Q: Which surface does this nanobody cover on its target, a lipocalin-like domain-containing protein from Flavobacteriales?

Target sequence: MLRNTTWKTPITLAAVALLAMGCNKYDDGPGISLIPRTERVANTWVIDKATANGQDISSAYDQYVLTLTSGGSATLEADYTLFGVVISNSTSGTWSFANDQEELVLDFSDDQADGTYQILRLTSTELWLRKVGEDLELRLNEQ

Starting nanobody: EVQLVESGGGVVQPGGSLRLSCVASRIISGLLIMAWYRQTPGNQRDWLATIYPGDVTTYADSVKGRFTVSRDNAKNTVYLQMNSLRPEDTALYYCRDLTGRYWGQGTLVTVSS

Predicted structure:
Amino acid sequence: MLRNTTWKTPITLAAVALLAMGCNKYDDGPGISLIPRTERVANTWVIDKATANGQDISSAYDQYVLTLTSGGSATLEADYTLFGVVISNSTSGTWSFANDQEELVLDFSDDQADGTYQILRLTSTELWLRKVGEDLELRLNEQ
Amino acid sequence: EVQLVESGGGVVQPGGSLRLSCVASRIISGLLIMAWYRQTPGNQRDWLATIYPGDVTTYADSVKGRFTVSRDNAKNTVYLQMNSLRPEDTALYYCRDLTGRYWGQGTLVTVSS
Repeated sequence: MLRNTTWKTPITLAAVALLAMGCNKYDDGPGISLIPRTERVANTWVIDKATANGQDISSAYDQYVLTLTSGGSATLEADYTLFGVVISNSTSGTWSFANDQEELVLDFSDDQADGTYQILRLTSTELWLRKVGEDLELRLNEQ
Repeated sequence: EVQLVESGGGVVQPGGSLRLSCVASRIISGLLIMAWYRQTPGNQRDWLATIYPGDVTTYADSVKGRFTVSRDNAKNTVYLQMNSLRPEDTALYYCRDLTGRYWGQGTLVTVSS
């Protein structure tokens, strides 16, 4: 059962008529998103672009796969090949909202990915993050 | 398995300098992303600096211009050069490997007159 927009649209459309009365913050460009933010965050995400100090560092993240569930669980997987040796990492943790759902908190029990991220854009297929307190921006796409 | 060992901490007067080292043992040379943190008693660890592939570096505002991160891939070592030290820089300093959830044991820096 993979996420797809068709199955969520009917439910979201019915719910969003109530949400469109000004109770929700919008990160998705023009118009009001009808899909709850939790459902949009719950996805498997891969890097599209990463920058630090204005410089492209996407290659540092091109093997990262971030899986977020609607229940608040998170999994981060990364595989690297250095000098012909595969180095594999997988870690599990949690995610949650902060600051009125404008921020995403990741907690992998002392992983460098841990921290609070300002949500710059959130659609059903895009998640753009800026790490709070650091000059790191991640643009993630649905896998 | 990866171990990280920080060193170079000590007691220094305000305005002084220290160079911290973080040596990674038993890991493949060419660490991808490394970072430095510090911690004072009763507080969470604060991020200070990160070094990415291609030696792209980022710094927390509190240390930008005073601290410099660098690395020597041949030695599996990351450095933190700390200049113009202030009493508020007193802390336990840690390095971290982005890909392996590893913290070092920390090295203590004390800045006092």

A: It covers a patch of strands and loops beside a short helix. Numbering runs sequentially along each chain, without an antibody scheme. The binder's CDR1 meets target A60, Y61 and L82, its CDR2 lies against target A52, N53, Q55 and I57, and its CDR3 reaches target Y80, N89 and the acidic loop around D110. All structures here are models, so every effect on binding is a prediction.

Q: The first design mutates the binder with Y52→K + T99→N. What happens?

A: It ranks far worse than its parent, the starting nanobody. In the parent, Y52 of CDR2 rests against target A52 and I57, while T99 of CDR3 touches target Y80 and makes a backbone hydrogen bond to N89. Lysine may be a poor substitute for a ring on that nonpolar spot, but the mutant cannot be placed reliably.

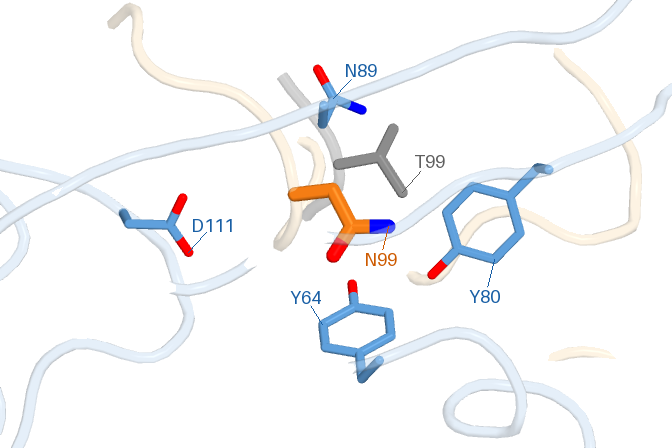
T99→N overlaid on the parent's pose near target Y64, Y80, N89 and D111, with the old side chain gray, the new one orange and target residues blue. Throughout, dashed lines are the polar contacts of just the one model drawn; some don't hold up in repeat predictions, and the text doesn't count them.

Q: What about S29→T + I33→F, both in CDR1?

A: Predicted binding is reduced. Binder S29 only grazes target L82 and F83, whereas I33 sits against A60 and Y61. A phenyl ring might crowd that site, though the model settles on no dependable arrangement.

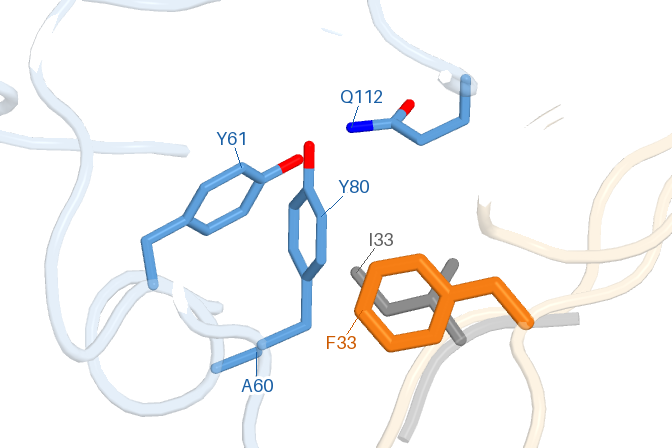
I33→F beside target A60, Y61, Y80 and Q112.

Q: And I33→Q + A35→L?

A: The predicted effect is negative. Glutamine puts a polar amide where isoleucine meets target A60 and Y61, and leucine enlarges a CDR1 residue that just brushes target Q112. Either could be responsible, and the new contacts are uncertain.

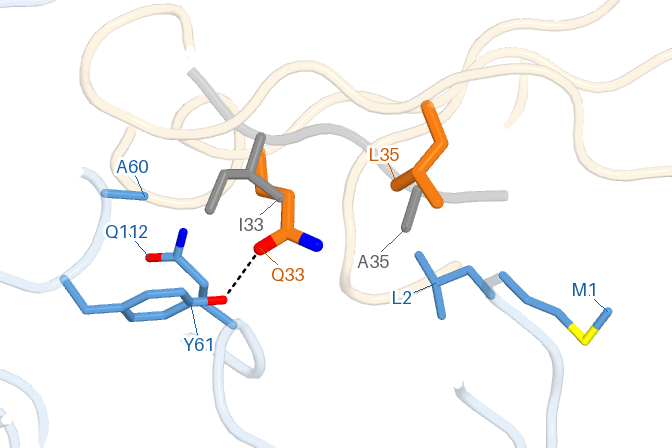
I33→Q + A35→L with target A60, Y61 and Q112.

Q: How does I33→H + D97→R fare?

A: It is predicted to be strongly deleterious. Histidine replaces the aliphatic contact with target A60 and Y61. Binder D97 has no lasting target contact, so reversing its charge might act through the shape of CDR3. Without a trustworthy pose, that remains a guess.

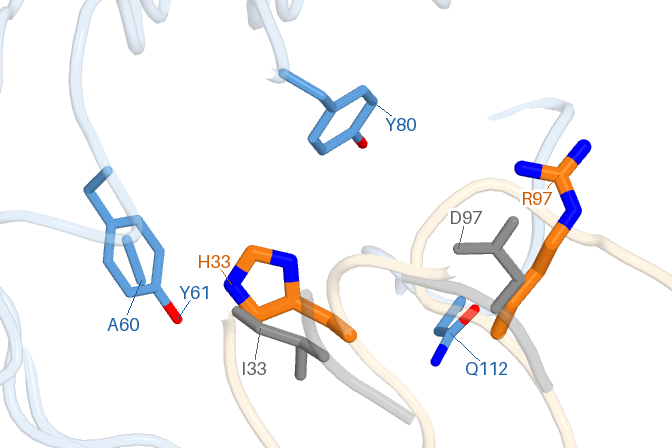
I33→H + D97→R near target A60, Y61, Y80 and Q112.

Q: What does V56→N + R96→E do?

A: Predicted binding is sharply reduced, and the placement becomes uncertain. In the parent, V56 of CDR2 nestles among target A52, Q55 and I57. R96 of CDR3 hydrogen-bonds to the backbone of target D110 and touches D111 and Q112. Glutamate could be repelled by those aspartates, and asparagine is less suited than valine to nonpolar packing.

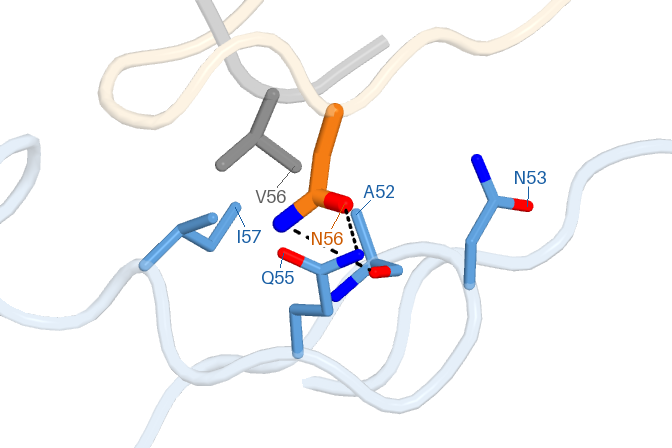
V56→N among target A52, N53, Q55 and I57.

Q: Next is S29→F + P53→F. How does it rank?

A: Far worse, with no convincing pose. Binder S29 lies at the edge of target L82 and F83, and P53 of CDR2 touches target A60. Both small residues become bulky rings, and losing proline may also loosen CDR2.

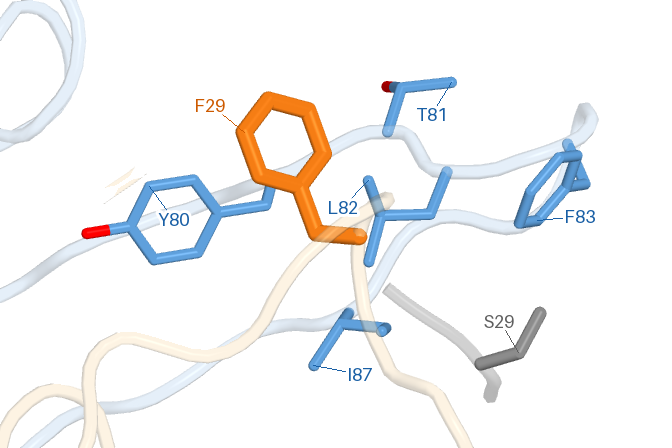
S29→F overlaid on the parent's pose near target Y80, L82, F83 and I87.

Q: And I28→M + V56→N?

A: The predicted effect is strongly negative. I28 of CDR1 leans on target L82 in the parent, and V56 meets A52, Q55 and I57. The mutant's contacts are unresolved. Both designs with N56 fare badly, which casts suspicion on it without isolating it.

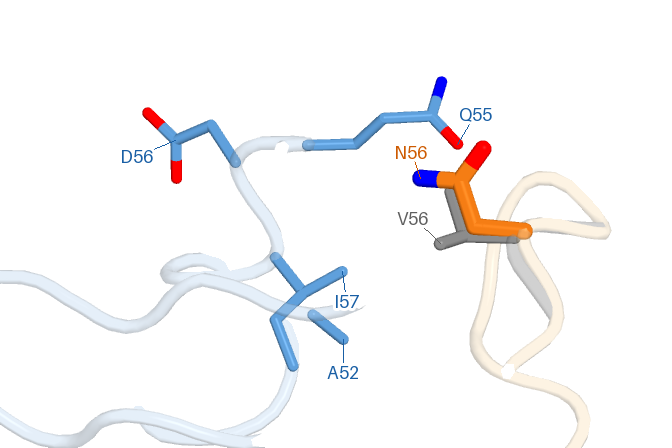
V56→N overlaid on the parent's pose near target A52, Q55, D56 and I57.

Q: What comes of I28→T + L98→K?

A: This design ranks far better and becomes the parent. Binder T28 gives up the contact with target L82. In CDR3, L98 touches target Q112, whereas K98 lies against Y64 and Y80. Lysine's long chain and positive tip can suit aromatic rings, which may help here.

Elsewhere, binder Y52 and T58 gain hydrogen bonds to target E134, while R96 and R101 lose their packing against D111, and R101 also leaves T91. The gain belongs to the pair, as neither mutation appears alone.

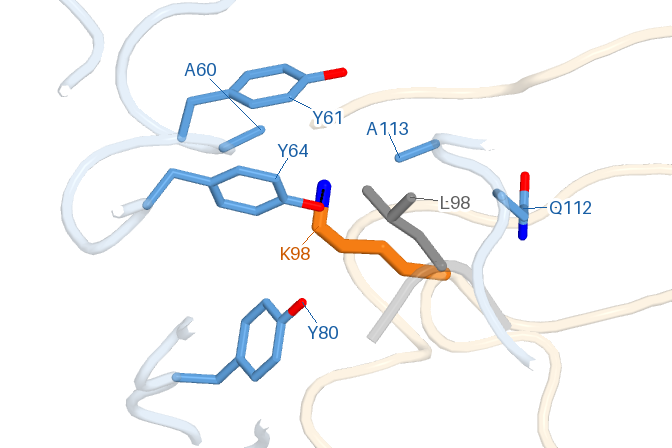
L98→K near target Y61, Y64, Y80 and Q112.

Q: On that parent, what about G54→E + G100→K?

A: The pair is predicted to be strongly deleterious. G54 of CDR2 has no persistent target contact, and G100 of CDR3 only skims target D110. Glycine allows turns that other residues resist, so a loop may be strained, but no reliable pose emerges to explain the loss.

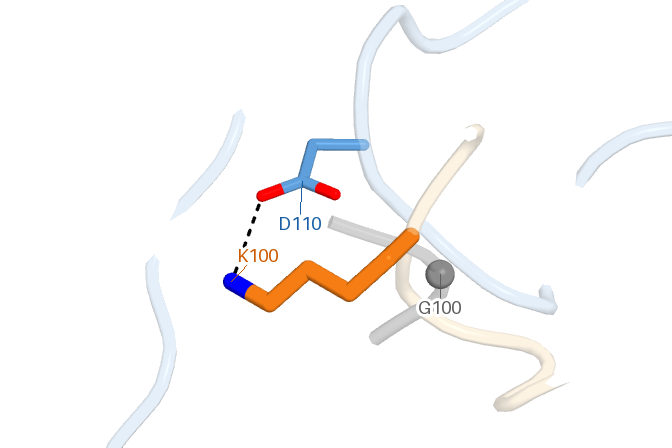
G100→K beside target D110.

Q: And K98→E + R101→G, both in CDR3?

A: Predicted binding is greatly reduced, and the binder shifts. E98 touches target Q112 in place of Y64 and Y80. R101 lightly contacts target N89 and D110, while glycine keeps only the brush with N89. Binder R96 regains target D111, but D97 loses a backbone hydrogen bond to Q112. Removing two positive charges and adding a negative one probably suits this acidic surface poorly.

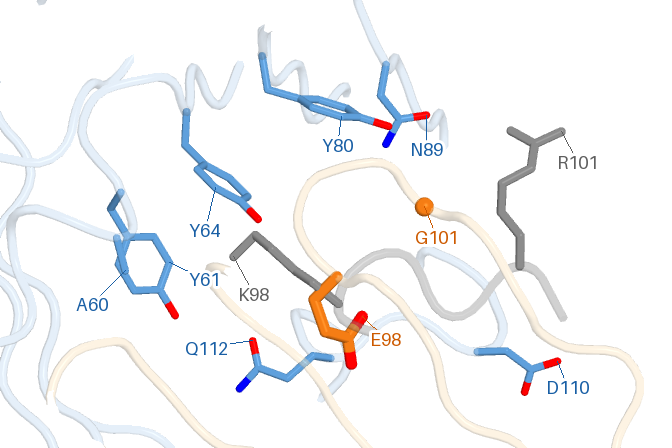
K98→E + R101→G with target Y64, Y80, N89, D110 and Q112.

Q: What is the effect of I27→L + R96→T?

A: The predicted effect is positive, and this design is the new parent. In CDR1, I27 touches target L82, whereas L27 lies against F83, V85 and I87, a nonpolar cluster well suited to leucine. T96 has no stable target contact, so the backbone hydrogen bond that R96 makes to Q112 in the previous parent is gone.

The pose shifts as well. Binder L32 gains target Y61 and Q112, and M34 gains F83, while I33 leaves target A60, W47 leaves E134 and Y52 leaves I57. The new CDR1 packing plausibly outweighs those losses, though the two mutations cannot be separated.

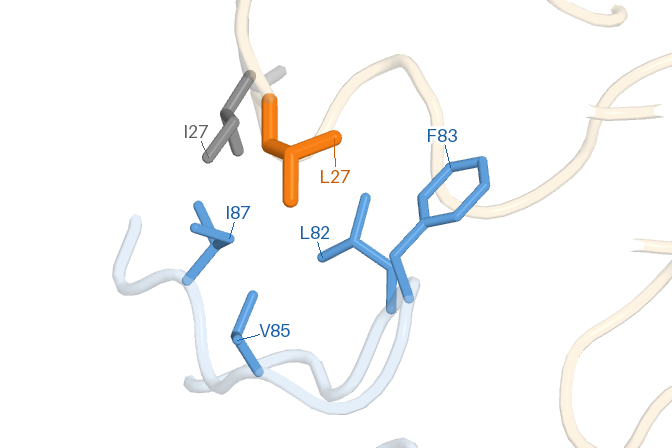
I27→L near target L82, F83, V85 and I87, with the old binder overlaid on the new pose.

Q: Then how does L27→E + I33→T do?

A: It ranks far worse and adopts a different pose. E27 loses the leucine's hold on target F83, V85 and I87, as expected of a charge facing nonpolar side chains. In this parent I33 touches target Q112 and hydrogen-bonds to it through the backbone, but T33 merely grazes A60.

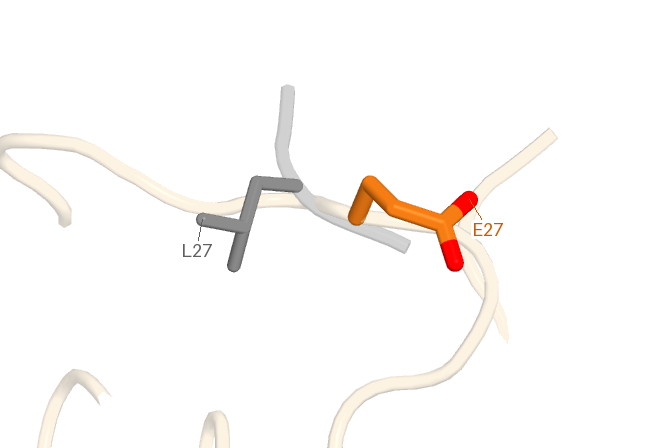
L27→E with the old binder overlaid on the new pose and no target residue near enough to draw.

Q: And I33→G + V56→T?

A: Predicted binding is much reduced, and the binder has no well-defined position. Glycine removes the side chain that meets target Q112. Threonine keeps valine's shape but brings a hydroxyl to target A52 and Q55. Lost nonpolar packing at either site is a possible cause.

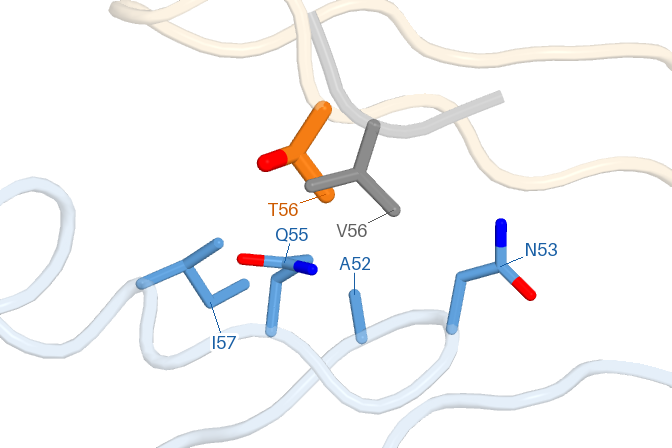
V56→T beside target A52, N53, Q55 and I57.

Q: What about L31→I + K98→W?

A: The predicted effect is strongly negative. L31 of CDR1 has only glancing contact with target L82, F83 and Q112. K98 now lies against target E134, so tryptophan removes a positive charge next to an acid and adds bulk. That may matter, but the mutant's pose is too uncertain to tell.

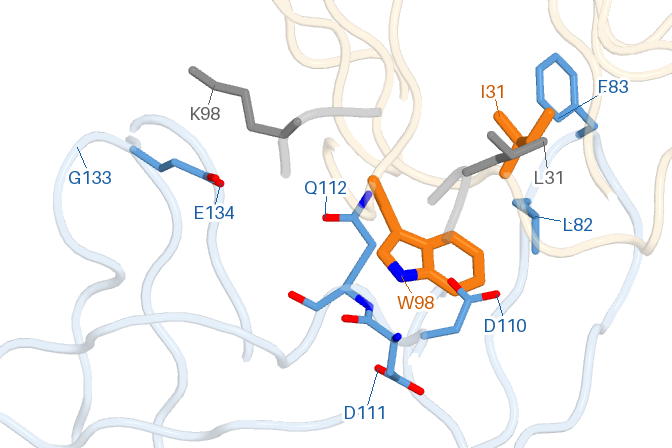
L31→I + K98→W overlaid on the parent's pose near target L82, F83, Q112 and E134.

Q: How does S29→T + G100→K compare?

A: Predicted binding is essentially unchanged, so the parent stays. Here S29 touches target Y80 and hydrogen-bonds to N89, whereas T29 only brushes L82. G100 has no regular contact, but K100 reaches target D110, D111 and Q112.

In the shifted pose, binder I33, W47 and Y52 recover target A60, E134 and I57 respectively, while L27 loses F83 and I87 and L32 loses Y61. The exchanges seem to cancel. K100 is tolerated here, which hints that G54→E causes the earlier loss, although the parents differ.

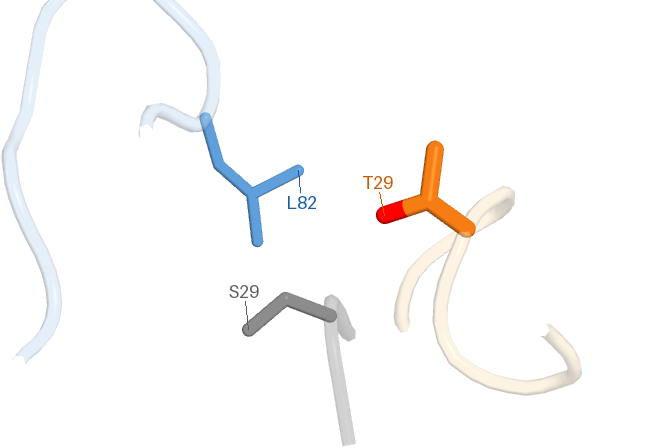
S29→T near target L82, with the old binder overlaid on the new pose.

Q: And S29→T + Y102→M?

A: It is predicted to be neutral, and the parent is kept. T29 touches target Y80, I87 and N89 but lacks serine's hydrogen bond to N89. In CDR3, methionine loses the hydrogen bond from Y102 to target D110. Either those bonds contribute little or the added packing offsets them.

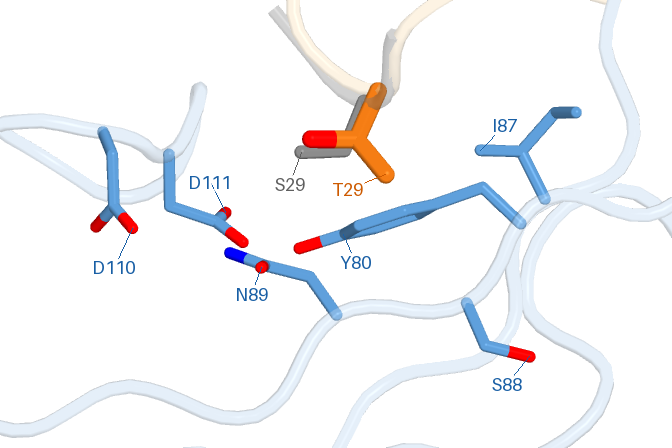
S29→T beside target Y80, I87 and N89.

Q: What does S29→F + P53→F do on this parent?

A: It ranks far worse, as it does on the starting nanobody. Binder S29 now fits against target Y80 and N89, and P53 against I57 and A60. Large rings may overfill these sites, though the model offers no firm pose to confirm it.

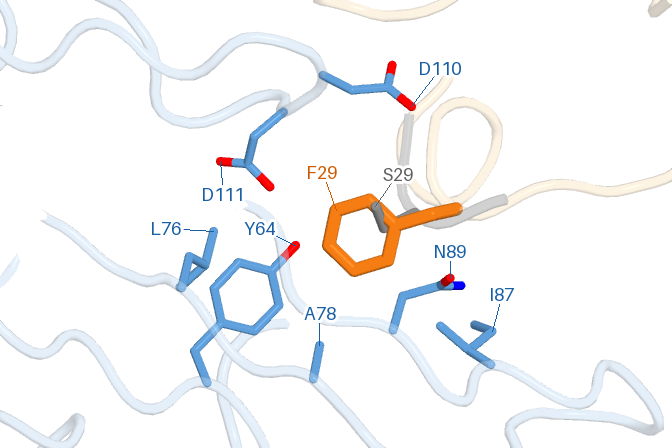
S29→F near target Y64, I87, N89 and D110.

Q: Which design is best overall?

A: The one carrying I27→L + I28→T + R96→T + L98→K. It ranks far better than the start, and its predicted interface is moderately confident.

Final sequence: EVQLVESGGGVVQPGGSLRLSCVASRLTSGLLIMAWYRQTPGNQRDWLATIYPGDVTTYADSVKGRFTVSRDNAKNTVYLQMNSLRPEDTALYYCTDKTGRYWGQGTLVTVSS

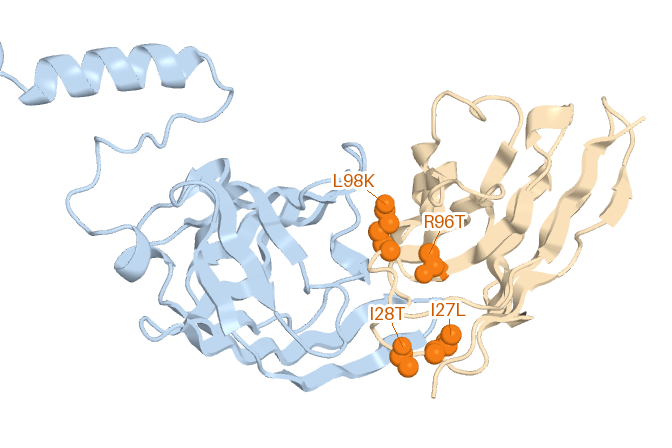
The final complex, with the target pale blue, the binder pale orange and side chains that differ from the start as orange spheres.

Q: What does this target want from a binder?

A: The predictions favor nonpolar cover for target F83, V85 and I87. Binder L27 spans that cluster, with M34 and framework R71, N73 and V78 also meeting F83. Further along CDR1, L32 lies against target Y61 and Y80, G30 and I33 make backbone hydrogen bonds to Q112, and a small serine or threonine suits position 29. In CDR2, the favored design keeps aromatic Y52 against target A52 and D135, with compact P53 and V56 covering A52, Q55, I57 and A60.

Toward the acidic loops, the predictions favor positive side chains in CDR3. K98 lies by target E134, and R101 forms a salt bridge with D114 and hydrogen bonds to the backbone of F108 and S109. The arginine at 96 appears dispensable.

They disfavor designs that add acids at binder 27, 54, 96 or 98, put bulky rings at 29, 53 or 98, make 56 polar, or replace I33 or Y52. Every mutation comes in a pair, so these preferences are inferences about single positions.